# Fitting an antibody to the sulfur reduction protein DsrE

A lysine juts from a helix of DsrE, a sulfur reduction protein from the Terrabacteria group, offering both a positive tip and a long, greasy stem. An antibody Fv is modelled against the surface around it. Every structure and binding outcome here is a computer prediction, and none comes from an experiment.

Target sequence: MTAKLLCVGLHATDDQTLAALPFVTALGAKSGGIDVEIALVGEAVYLMKDEVARSVHGVGFPPLSELLEKTISAEIPIWI

Starting design: VH: EVQLQQFGAELVKPGASVKISCKASGYTFTTYSIDWVKQSHGKSLEWIGDIWPWADLPVYNQKFKGKATLTVDKSSSTAYMELRSLTSEDTAIYYCARNEEYGLNHWGQGTSVTVSS VL: DIVMTQSPSSLSVSAGEKVTMSCKSSQSSKGHYFRPKKAAWYQQKPGQPPKLLISGASTRESGVPDRFTGSGSGTDFTLTISSVQAEDLAVYYCQNPRNKSGTFGAGTKLELK

Predicted structure:
């Protein structure tokens, strides 16, 4: 039985903590054996720029650039 | 200054286990993953796996699943790698390195593990 | 997943010569858009740990001389040394940090005649 999850990102510099949540959630789901993907829409599309990802730091989370690196390394698909 | 400290040598018997350490300093330990790399004498680099201390999340090269176990101790900013069921094939230098933006930009000096028969 | 094929396995050149070495990766991608990892290049001198020279296929790390140039995209990547110096004697490794494996190439050994 295979669970599937789509995490939707809506934020970037406009809300740095909420910007982190799709990635944190997807990484957690992947580690739990769940088939997960991410879709980025609206402001979150700008996270694909290195400069933006480096500047986004959510409270209590690593920099978005590190979350993104781990997401790509874990082979979680990212759709824009 | 970012530093990763490793001990220089371990001599172990076949069939035993060894646990080697990598003490990080000069940065926030939880932010970046620590990668482990094997290099047998005169041979290429082999990626063993990494561990991201923020999430305590190890990822392994399939070749090393069951051989290597990666852990961290956040309170001492130290990463560990345990190698079990040692054979002569495990004789090598083992590096830890910090990953940032898709590159291993800081390396330890390596720990030489020798498995004597 | 990813195989990194480096060529040549060794180079023997005179000081001042230009050298070029290549790294080819197998390709695997998922998703419609993502910022794929690009090749990283490392220099390893005898008795030392590897040192990162180039990240992102072409970004020179701090303190790396201008004679080192990384280039390429997709699956084909190149490291060029425009004028080899004695201190460049080393083995050069590429790595594709794409996917989970962080796989290294077999290395290119640079020797001086």
């Amino acid at each position: 039985m295979t669970a599937k999850l789509l995490c939707v990102g809506l934020h970037a510099t406009d809300d740095q903590t909420l910007a982190a949540l799709p990635f944190v959630t997807a990484l957690g789901a992947k580690s739990g054996g769940i088939d997960v993907e991410i879709a980025l829409v609206g402001e979150a599309v700008y996270l694909m720029k290195d400069e933006v990802a480096r500047s986004v730091h959510g409270v209590g989370f690593p920099p978005l650039s590190e979350l993104l690196e781990k997401t790509i390394s874990a082979e979680i698909p990212i759709w824009i | 200054e970012v530093q990763l400290q490793q001990f220089g040598a371990e001599l172990v018997k076949p069939g035993a286990s060894v646990k080697i350490s990598c003490k990080a300093s000069g940065y926030t330990f939880t932010t970046y993953s620590i990668d482990w790399v094997k290099q047998s004498h005169g041979k290429s680099l082999e990626w063993i796996g990494d561990i991201w201390p923020w999430a305590d999340l190890p990822v392994y090269n399939q070749k090393f699943k069951g051989k290597a176990t990666l852990t961290v101790d956040k309170s001492s900013s130290t990463a560990y790698m345990e190698l079990r069921s040692l054979t002569s094939e495990d004789t090598a230098i083992y590096y830890c390195a910090r990953n940032e933006e898709y590159g291993l930009n800081h390396w330890g000096q390596g720990t030489s593990v020798t498995v004597s028969s | 997943d990813i195989v990194m094929t480096q060529s040549p396995s060794s180079l023997s050149v005179s000081a001042g010569e230009k050298v070029t070495m290549s790294c080819k990766s197998s390709q695997s991608s998922k998703g419609h858009y993502f910022r794929p990892k690009k090749a990283a290049w490392y220099q390893q001198k005898p008795g030392q740990p590897p040192k990162l020279l180039i990240s992102g296929a072409s970004t020179r790390e701090s303190g790396v001389p201008d004679r080192f140039t990384g280039s390429g995209s997709g699956t084909d990547f190149t490291l060029t040394i425009s004028s080899v110096q004695a201190e460049d004697l080393a083995v050069y490794y590429c790595q594709n940090p794409r996917n989970k494996s962080g796989t290294f190439g077999a290395g290119t050994k640079l020797e001086l005649k």

Binder residues are marked HC (heavy chain) or LC (light chain), and unmarked residues are the target's. Numbering is sequential along each chain rather than by an antibody scheme.

At the start, HC Trp52 lies against that lysine, Lys70, and HC Trp54 covers Phe61 and Pro62. HC Glu101 pairs with Arg54, while LC Arg35 pairs with the target's Asp50. Each candidate is built on, and compared with, the best design so far.

## HC Ala55Phe/LC Lys38Arg/LC Arg98Leu

Problem: Do these changes weaken predicted binding?

Solution: No, they strengthen it, and all are carried forward. None of the old side chains had a steady partner. Now HC Phe55 in CDR-H2 rests on Val24 and Leu27, LC Arg38 in CDR-L1 forms a salt bridge with Asp50, and LC Leu98 in CDR-L3 meets Ile72. Each suits its surroundings, so any could contribute.

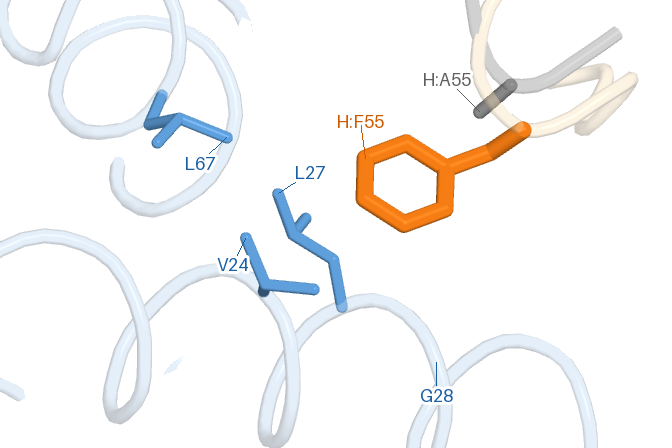
HC Ala55Phe near Val24, Leu27, Gly28 and Leu67, with the old side chain gray, the new one orange and target residues blue. These views use one predicted model apiece and draw its polar contacts as dashes; the text follows the consensus of the predictions, so the two can differ.

## HC Val59Arg/HC Tyr102Leu/LC Tyr33Phe

Problem: Would this trio likely compromise the binder's hold?

Solution: Yes, the predicted hold loosens. HC Arg59 in CDR-H2 gains a hydrogen bond to Ser73 but brings positive charge close to Lys70. In CDR-H3, HC Leu102 loses the tyrosine's packing and backbone hydrogen bond with Glu69. The binder shifts, and the LC 33 ring in CDR-L1 moves from Trp79 to Met48.

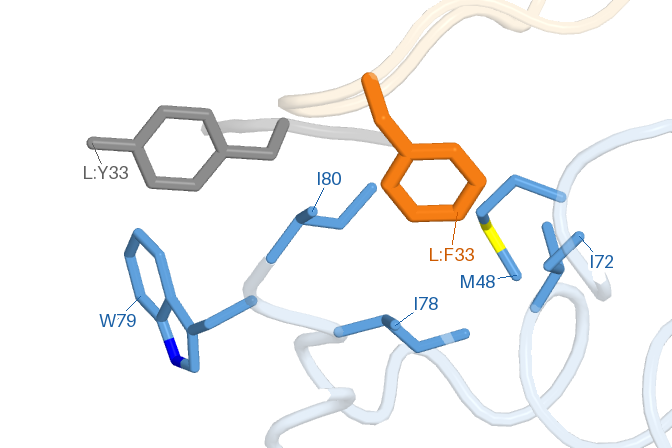
LC Tyr33Phe with Met48, Trp79 and Ile80.

## HC Asp50Ile/HC Tyr102Leu/LC Phe34Arg

Problem: Does this set make a better binder?

Solution: No, a far worse one in the prediction, which finds no reliable placement. Isoleucine cannot make the salt bridge from HC Asp50 in CDR-H2 to Lys70. Arginine probably suits Met48 and Ile72 less than the ring of LC Phe34 did, and HC Tyr102 is gone again.

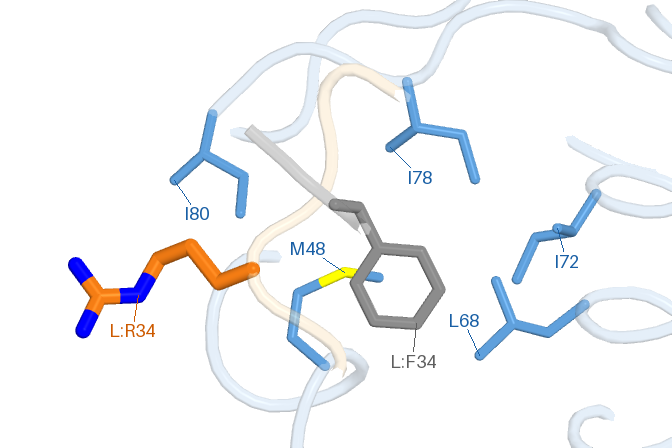
LC Phe34Arg laid onto the earlier design's pose, near Met48 and Ile72.

## HC Trp52Lys/HC Leu57Ala/LC Tyr33Val

Problem: Is this variant predicted to bind more weakly than the best design so far, or more strongly?

Solution: Much more weakly, by prediction, and its position is uncertain. HC Trp52 in CDR-H2 covered Pro62, Glu66, Leu67 and Lys70, and a lysine there may repel Lys70. The other changes shrink side chains that touched the target's Ser31 and Trp79.

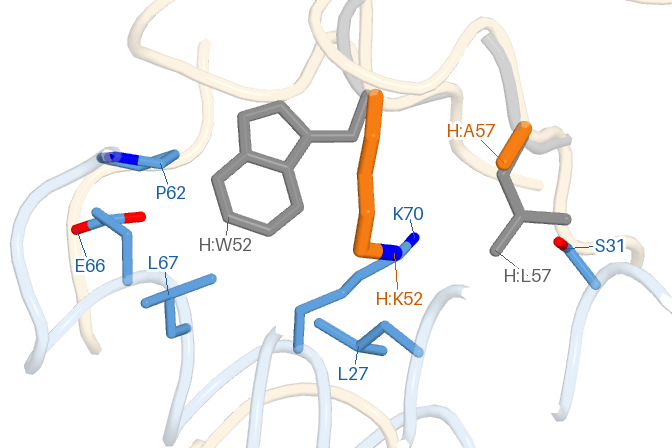
HC Trp52Lys/HC Leu57Ala laid onto the earlier pose, with the target's Ser31, Pro62 and Lys70.

## HC Trp52Tyr/HC Tyr102His/LC Leu98Asp

Problem: What happens to computed affinity when these changes are introduced?

Solution: Predicted affinity falls. HC Tyr52 keeps Pro62 and Lys70 but lets go of Glu66 and Leu67. HC His102 only grazes Glu69, and LC Asp98 gives up the hydrophobic contact with Ile72. New hydrogen bonds from CDR-H2 to Lys70 and Ser73 apparently do not compensate.

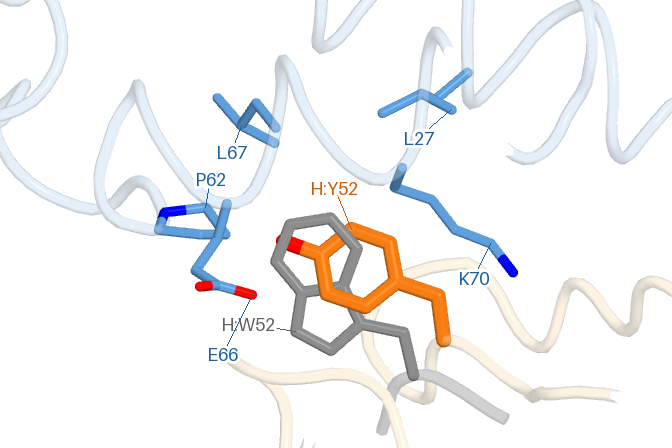
HC Trp52Tyr among Pro62, Glu66, Leu67 and Lys70.

## HC Leu57Ile/HC Tyr102His/LC Asn99Tyr

Problem: Do these changes weaken binding in the model?

Solution: Yes, they do. HC Ile57 still meets the target's Ser31, and LC 99 in CDR-L3 stays marginal. The likelier cause is HC His102, which loses Glu69, while neighbouring HC Glu101 comes near the like-charged Asp50 of the target.

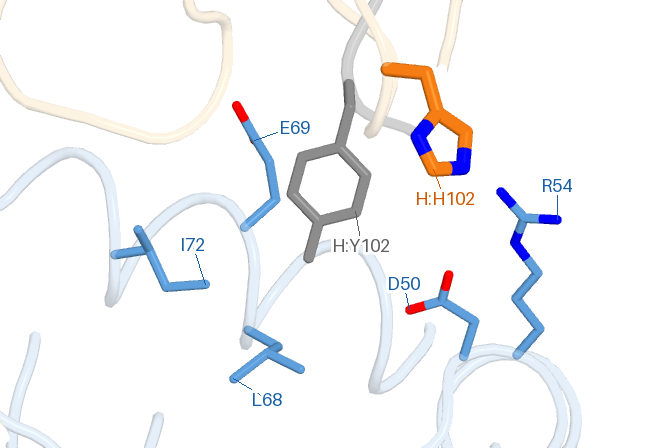
HC Tyr102His with the target's Asp50, Arg54 and Glu69.

## HC Tyr32Phe/HC Tyr102Trp/LC Phe34Tyr

Problem: Are these ring swaps likely to compromise the hold?

Solution: Unlikely; the predicted hold stays about the same, and they are not kept. HC Phe32 in CDR-H1 leans on Glu66 as tyrosine did. HC Trp102 preserves the Glu69 contacts and adds Ile72, suggesting that a large ring suits this spot. LC Tyr34 leaves Ile72 and only brushes Met48.

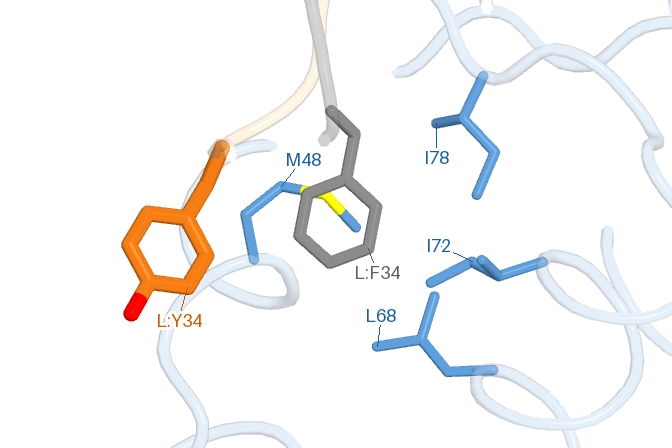
LC Phe34Tyr near Met48, Ile72 and Ile78.

## LC Phe34Leu/LC Pro97Val/LC Asn99Tyr

Problem: Do these light chain changes make a better binder?

Solution: No, the prediction is little different, so they are set aside. LC Leu34 loses Met48 and Ile72, and the CDR-L3 changes add only a faint touch on Glu69. HC Leu57 gains Lys30 and Lys70, perhaps balancing the loss.

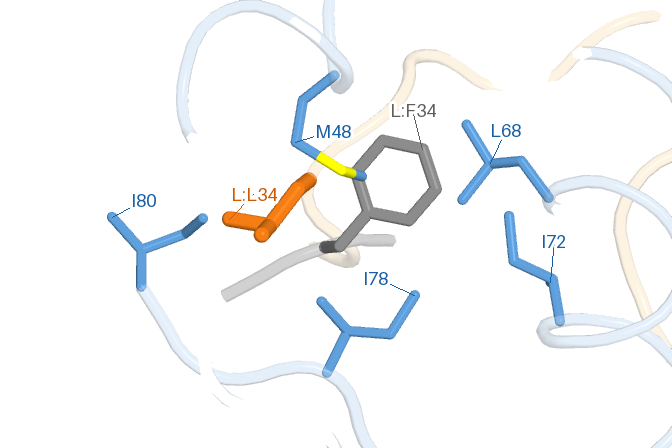
LC Phe34Leu near Met48, Leu68 and Ile72.

## HC Asp50Gly/HC Phe55Ser/LC Phe34Val

Problem: Would this variant be expected to bind more weakly or more strongly?

Solution: Far more weakly in the model, with no dependable docking. It removes both the charge that paired with Lys70 and the ring on Val24 and Leu27. Since LC Phe34's contacts seemed expendable in the previous candidate, the heavy chain changes are the stronger suspects.

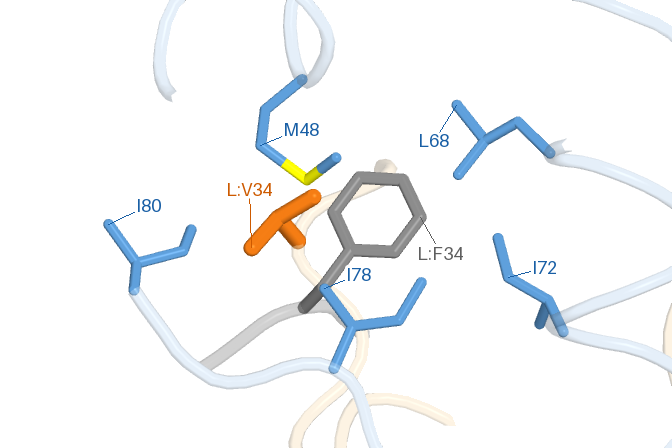
LC Phe34Val laid onto the earlier pose, near Met48 and Ile72.

## HC Thr31Ser/HC Asn99Ser

Problem: What happens to modelled affinity with these two serines?

Solution: Predicted affinity falls sharply, and the model cannot place the binder with confidence. HC Thr31 in CDR-H1 touched Pro63, and HC Asn99 in CDR-H3 hydrogen-bonded to Glu69. Those contacts hardly explain so large an effect from such mild changes.

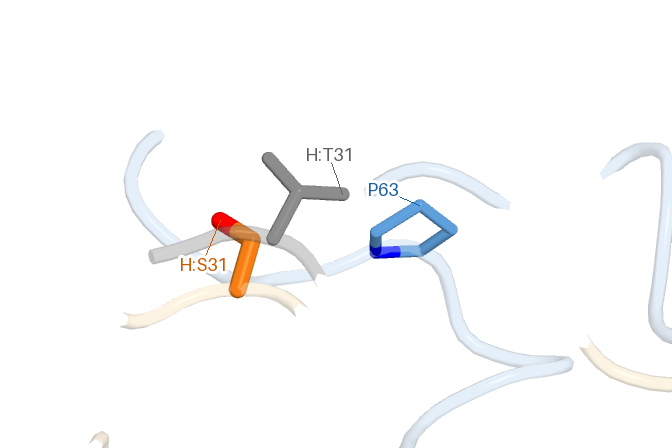
HC Thr31Ser beside Pro63.

## HC Thr31Ser/HC Trp54Tyr

Problem: Does this pair weaken predicted binding?

Solution: No, it strengthens it, and both changes stay. HC Tyr54 in CDR-H2 keeps Phe61 and Pro62 while trading Gly60 for Val24, so the smaller ring may fit this hydrophobic ledge better. HC Ser31 only skims Pro62, Pro63 and Glu66. Evidently that serine is not ruinous by itself.

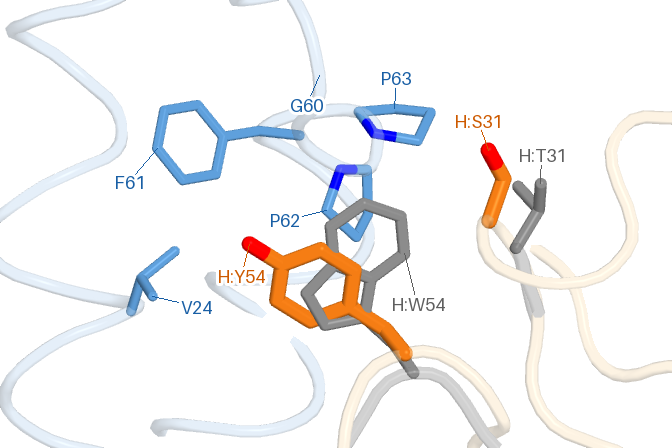
HC Trp54Tyr/HC Thr31Ser with Val24, Phe61, Pro62 and Pro63.

## HC Trp52Leu/HC Asn99Ser/HC Gly103Thr

Problem: Would this trio likely compromise the hold?

Solution: Unlikely; the hold is predicted to tighten, and this becomes the best design so far. HC Leu52 touches only Lys70, but HC Phe55 extends to Gly28 and HC Asp50 bonds to Ser73. Less bulk may let CDR-H2 settle closer. HC Ser99 keeps the Glu69 hydrogen bond, and HC 103 in CDR-H3 still has no steady partner. Both serines that fared badly together are now present, so context matters.

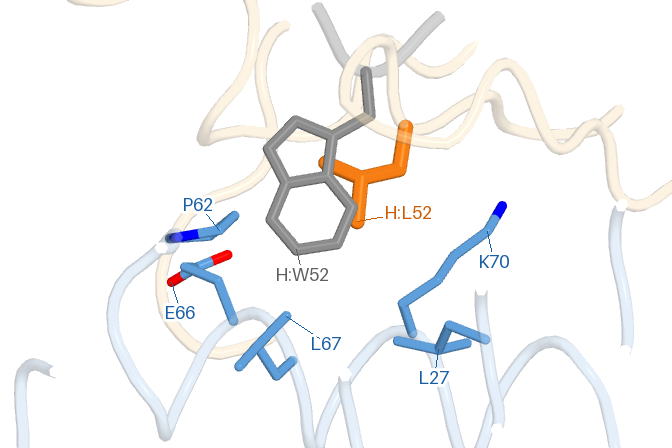
HC Trp52Leu with Pro62, Leu67 and Lys70.

## LC Phe34Ser/LC Pro36Lys

Problem: Do these CDR-L1 changes make a better binder?

Solution: No, it is predicted to be much the same, and neither is kept. LC Phe34 had already drifted off the target. LC Lys36 adds a salt bridge to Asp50, possibly redundant because LC Arg38 was already paired there.

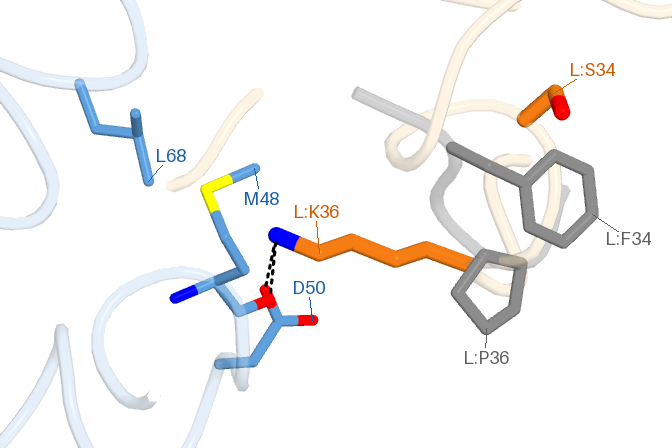
LC Phe34Ser/LC Pro36Lys near the target's Met48 and Asp50, with the old binder laid onto the new pose.

## HC Leu57Met/HC Tyr102His/LC Arg35Glu

Problem: Is this variant predicted to bind more weakly or more strongly?

Solution: Much more weakly, according to the prediction. HC Met57 preserves leucine's contacts, and HC His102 keeps Glu69 but loses Ile72. LC Glu35 in CDR-L1 forfeits arginine's hydrogen bond to the Met48 backbone. Reversing a charge near the target's acidic Asp50 is a plausible main cause.

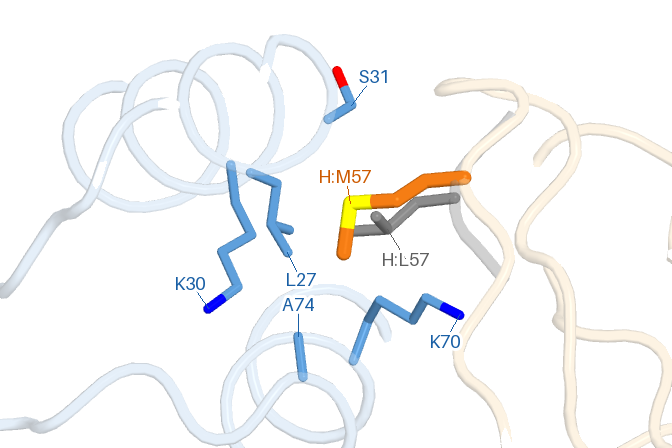
HC Leu57Met with the target's Lys30, Ser31 and Lys70.

## HC Tyr54Arg/LC Tyr33Glu/LC Arg38Val

Problem: What happens to computed affinity when these changes go in?

Solution: Predicted affinity drops steeply. The binder shifts, and none of the new side chains finds a steady partner. Charged residues replace the rings on Phe61 and Pro62 and on Met48 and Ile80, probably a poor match for both hydrophobic patches. LC Val38 also abandons the Asp50 salt bridge.

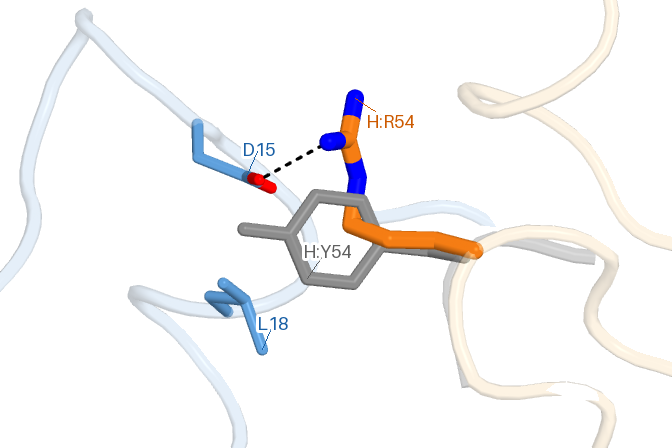
HC Tyr54Arg with Asp15 and Leu18, the old binder laid onto the new pose.

## HC Tyr54Lys/HC Phe55Leu/LC Tyr33Trp

Problem: Do these changes weaken computed binding?

Solution: Yes, greatly. HC Lys54 retains Pro62 but loses Phe61. HC Leu55 only grazes Leu27 and Leu67, where phenylalanine also covered Val24 and Gly28, which suggests that hydrophobicity is not enough without size. LC Trp33 exchanges Met48 and Ile80 for Ile78.

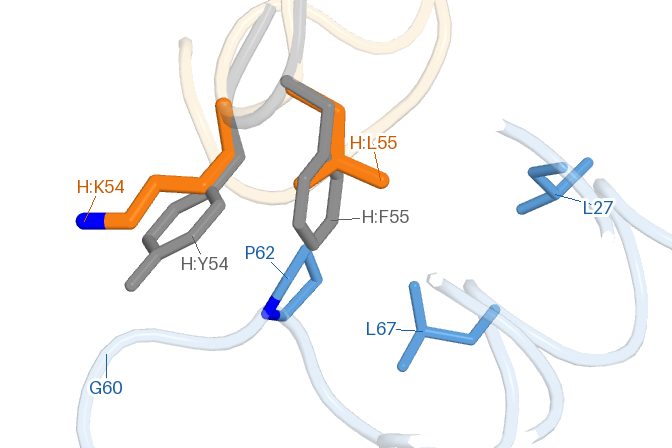
HC Phe55Leu/HC Tyr54Lys with Leu27, Pro62 and Leu67, the old binder laid onto the new pose.

## HC Ser31Ala/HC Val59Gly/LC Tyr33Lys

Problem: Would this set likely compromise the hold?

Solution: Yes, it is predicted to. HC Ala31 still meets Pro62, but HC Gly59 has no side chain to lay on Ser73 and Ala74, and LC Lys33 leaves Met48 and Ile80. Lost hydrophobic packing is the likely cost.

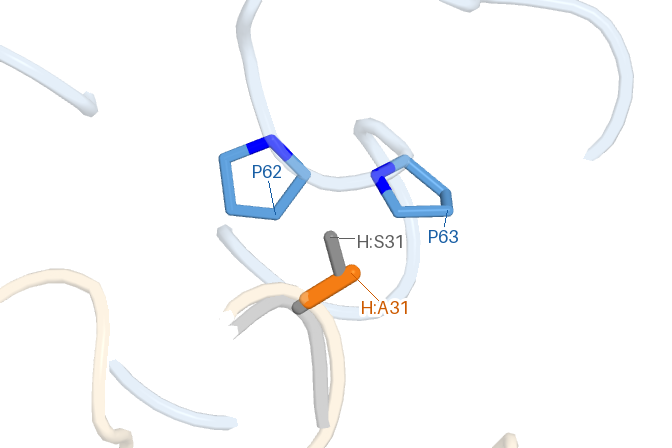
HC Ser31Ala beside Pro62 and Pro63.

## HC Ser31Asn/HC Tyr32Ile/HC Ser99Gln

Problem: Do these changes make a better binder?

Solution: No, a worse one by prediction. HC Asn31 adds Pro63 and HC Ile32 keeps Glu66, but HC Gln99 loses the hydrogen bond to Glu69. The longer side chain may disturb CDR-H3, as HC Glu101 loses its backbone bond to Glu66 and HC Glu100 approaches that like charge.

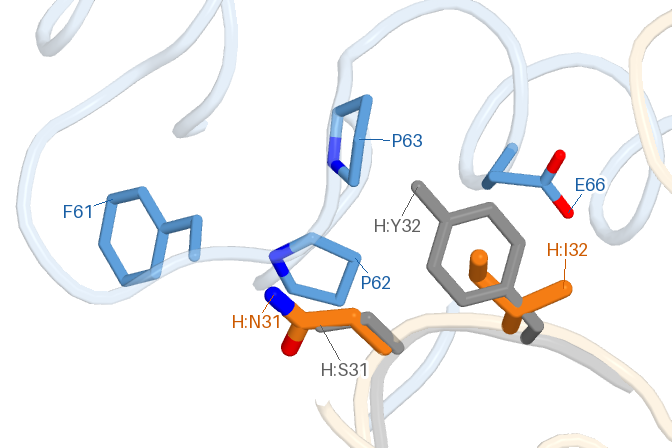
HC Ser31Asn/HC Tyr32Ile with Pro62, Pro63 and Glu66.

## What DsrE asks of a binder

The overall best is the HC Trp52Leu/HC Asn99Ser/HC Gly103Thr candidate, which inherits HC Thr31Ser/HC Trp54Tyr and HC Ala55Phe/LC Lys38Arg/LC Arg98Leu. Its interface is confidently modelled, and it is predicted to bind far better than the start.

Final design: VH: EVQLQQFGAELVKPGASVKISCKASGYTFTSYSIDWVKQSHGKSLEWIGDILPYFDLPVYNQKFKGKATLTVDKSSSTAYMELRSLTSEDTAIYYCARSEEYTLNHWGQGTSVTVSS VL: DIVMTQSPSSLSVSAGEKVTMSCKSSQSSKGHYFRPKRAAWYQQKPGQPPKLLISGASTRESGVPDRFTGSGSGTDFTLTISSVQAEDLAVYYCQNPLNKSGTFGAGTKLELK

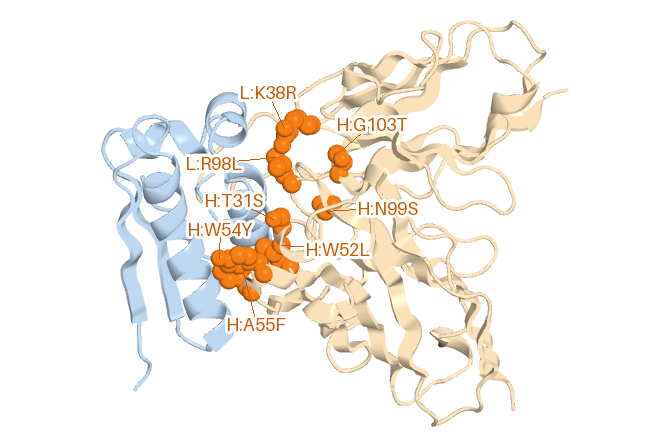
The whole final complex, target pale blue and binder pale orange, with side chains that differ from the start as orange spheres.

Because every candidate combines changes, preferences at single positions are inferences. The predictions favor a largely hydrophobic CDR-H2, with tyrosine at HC 54 on Phe61 and Pro62, phenylalanine at HC 55 on Val24, Leu27, Gly28 and Leu67, and valine at HC 59 on Ser73 and Ala74. Lys70 is best met by an acid at HC 50, with leucines at HC 52 and HC 57 alongside.

In CDR-H3, they favor a short hydrogen-bonding residue at HC 99 for Glu69, glutamate at HC 101 for Arg54, and a large aromatic at HC 102 against Glu69 and Ile72. In CDR-L1, they favor tyrosine at LC 33 on Met48 and Ile80, and arginines at LC 35 and LC 38 for the Met48 backbone and the target's Asp50.

They disfavor positive charge beside Lys70, negative charge near the target's Asp50, charged residues on the hydrophobic patches, and smaller side chains at HC 55 or HC 102.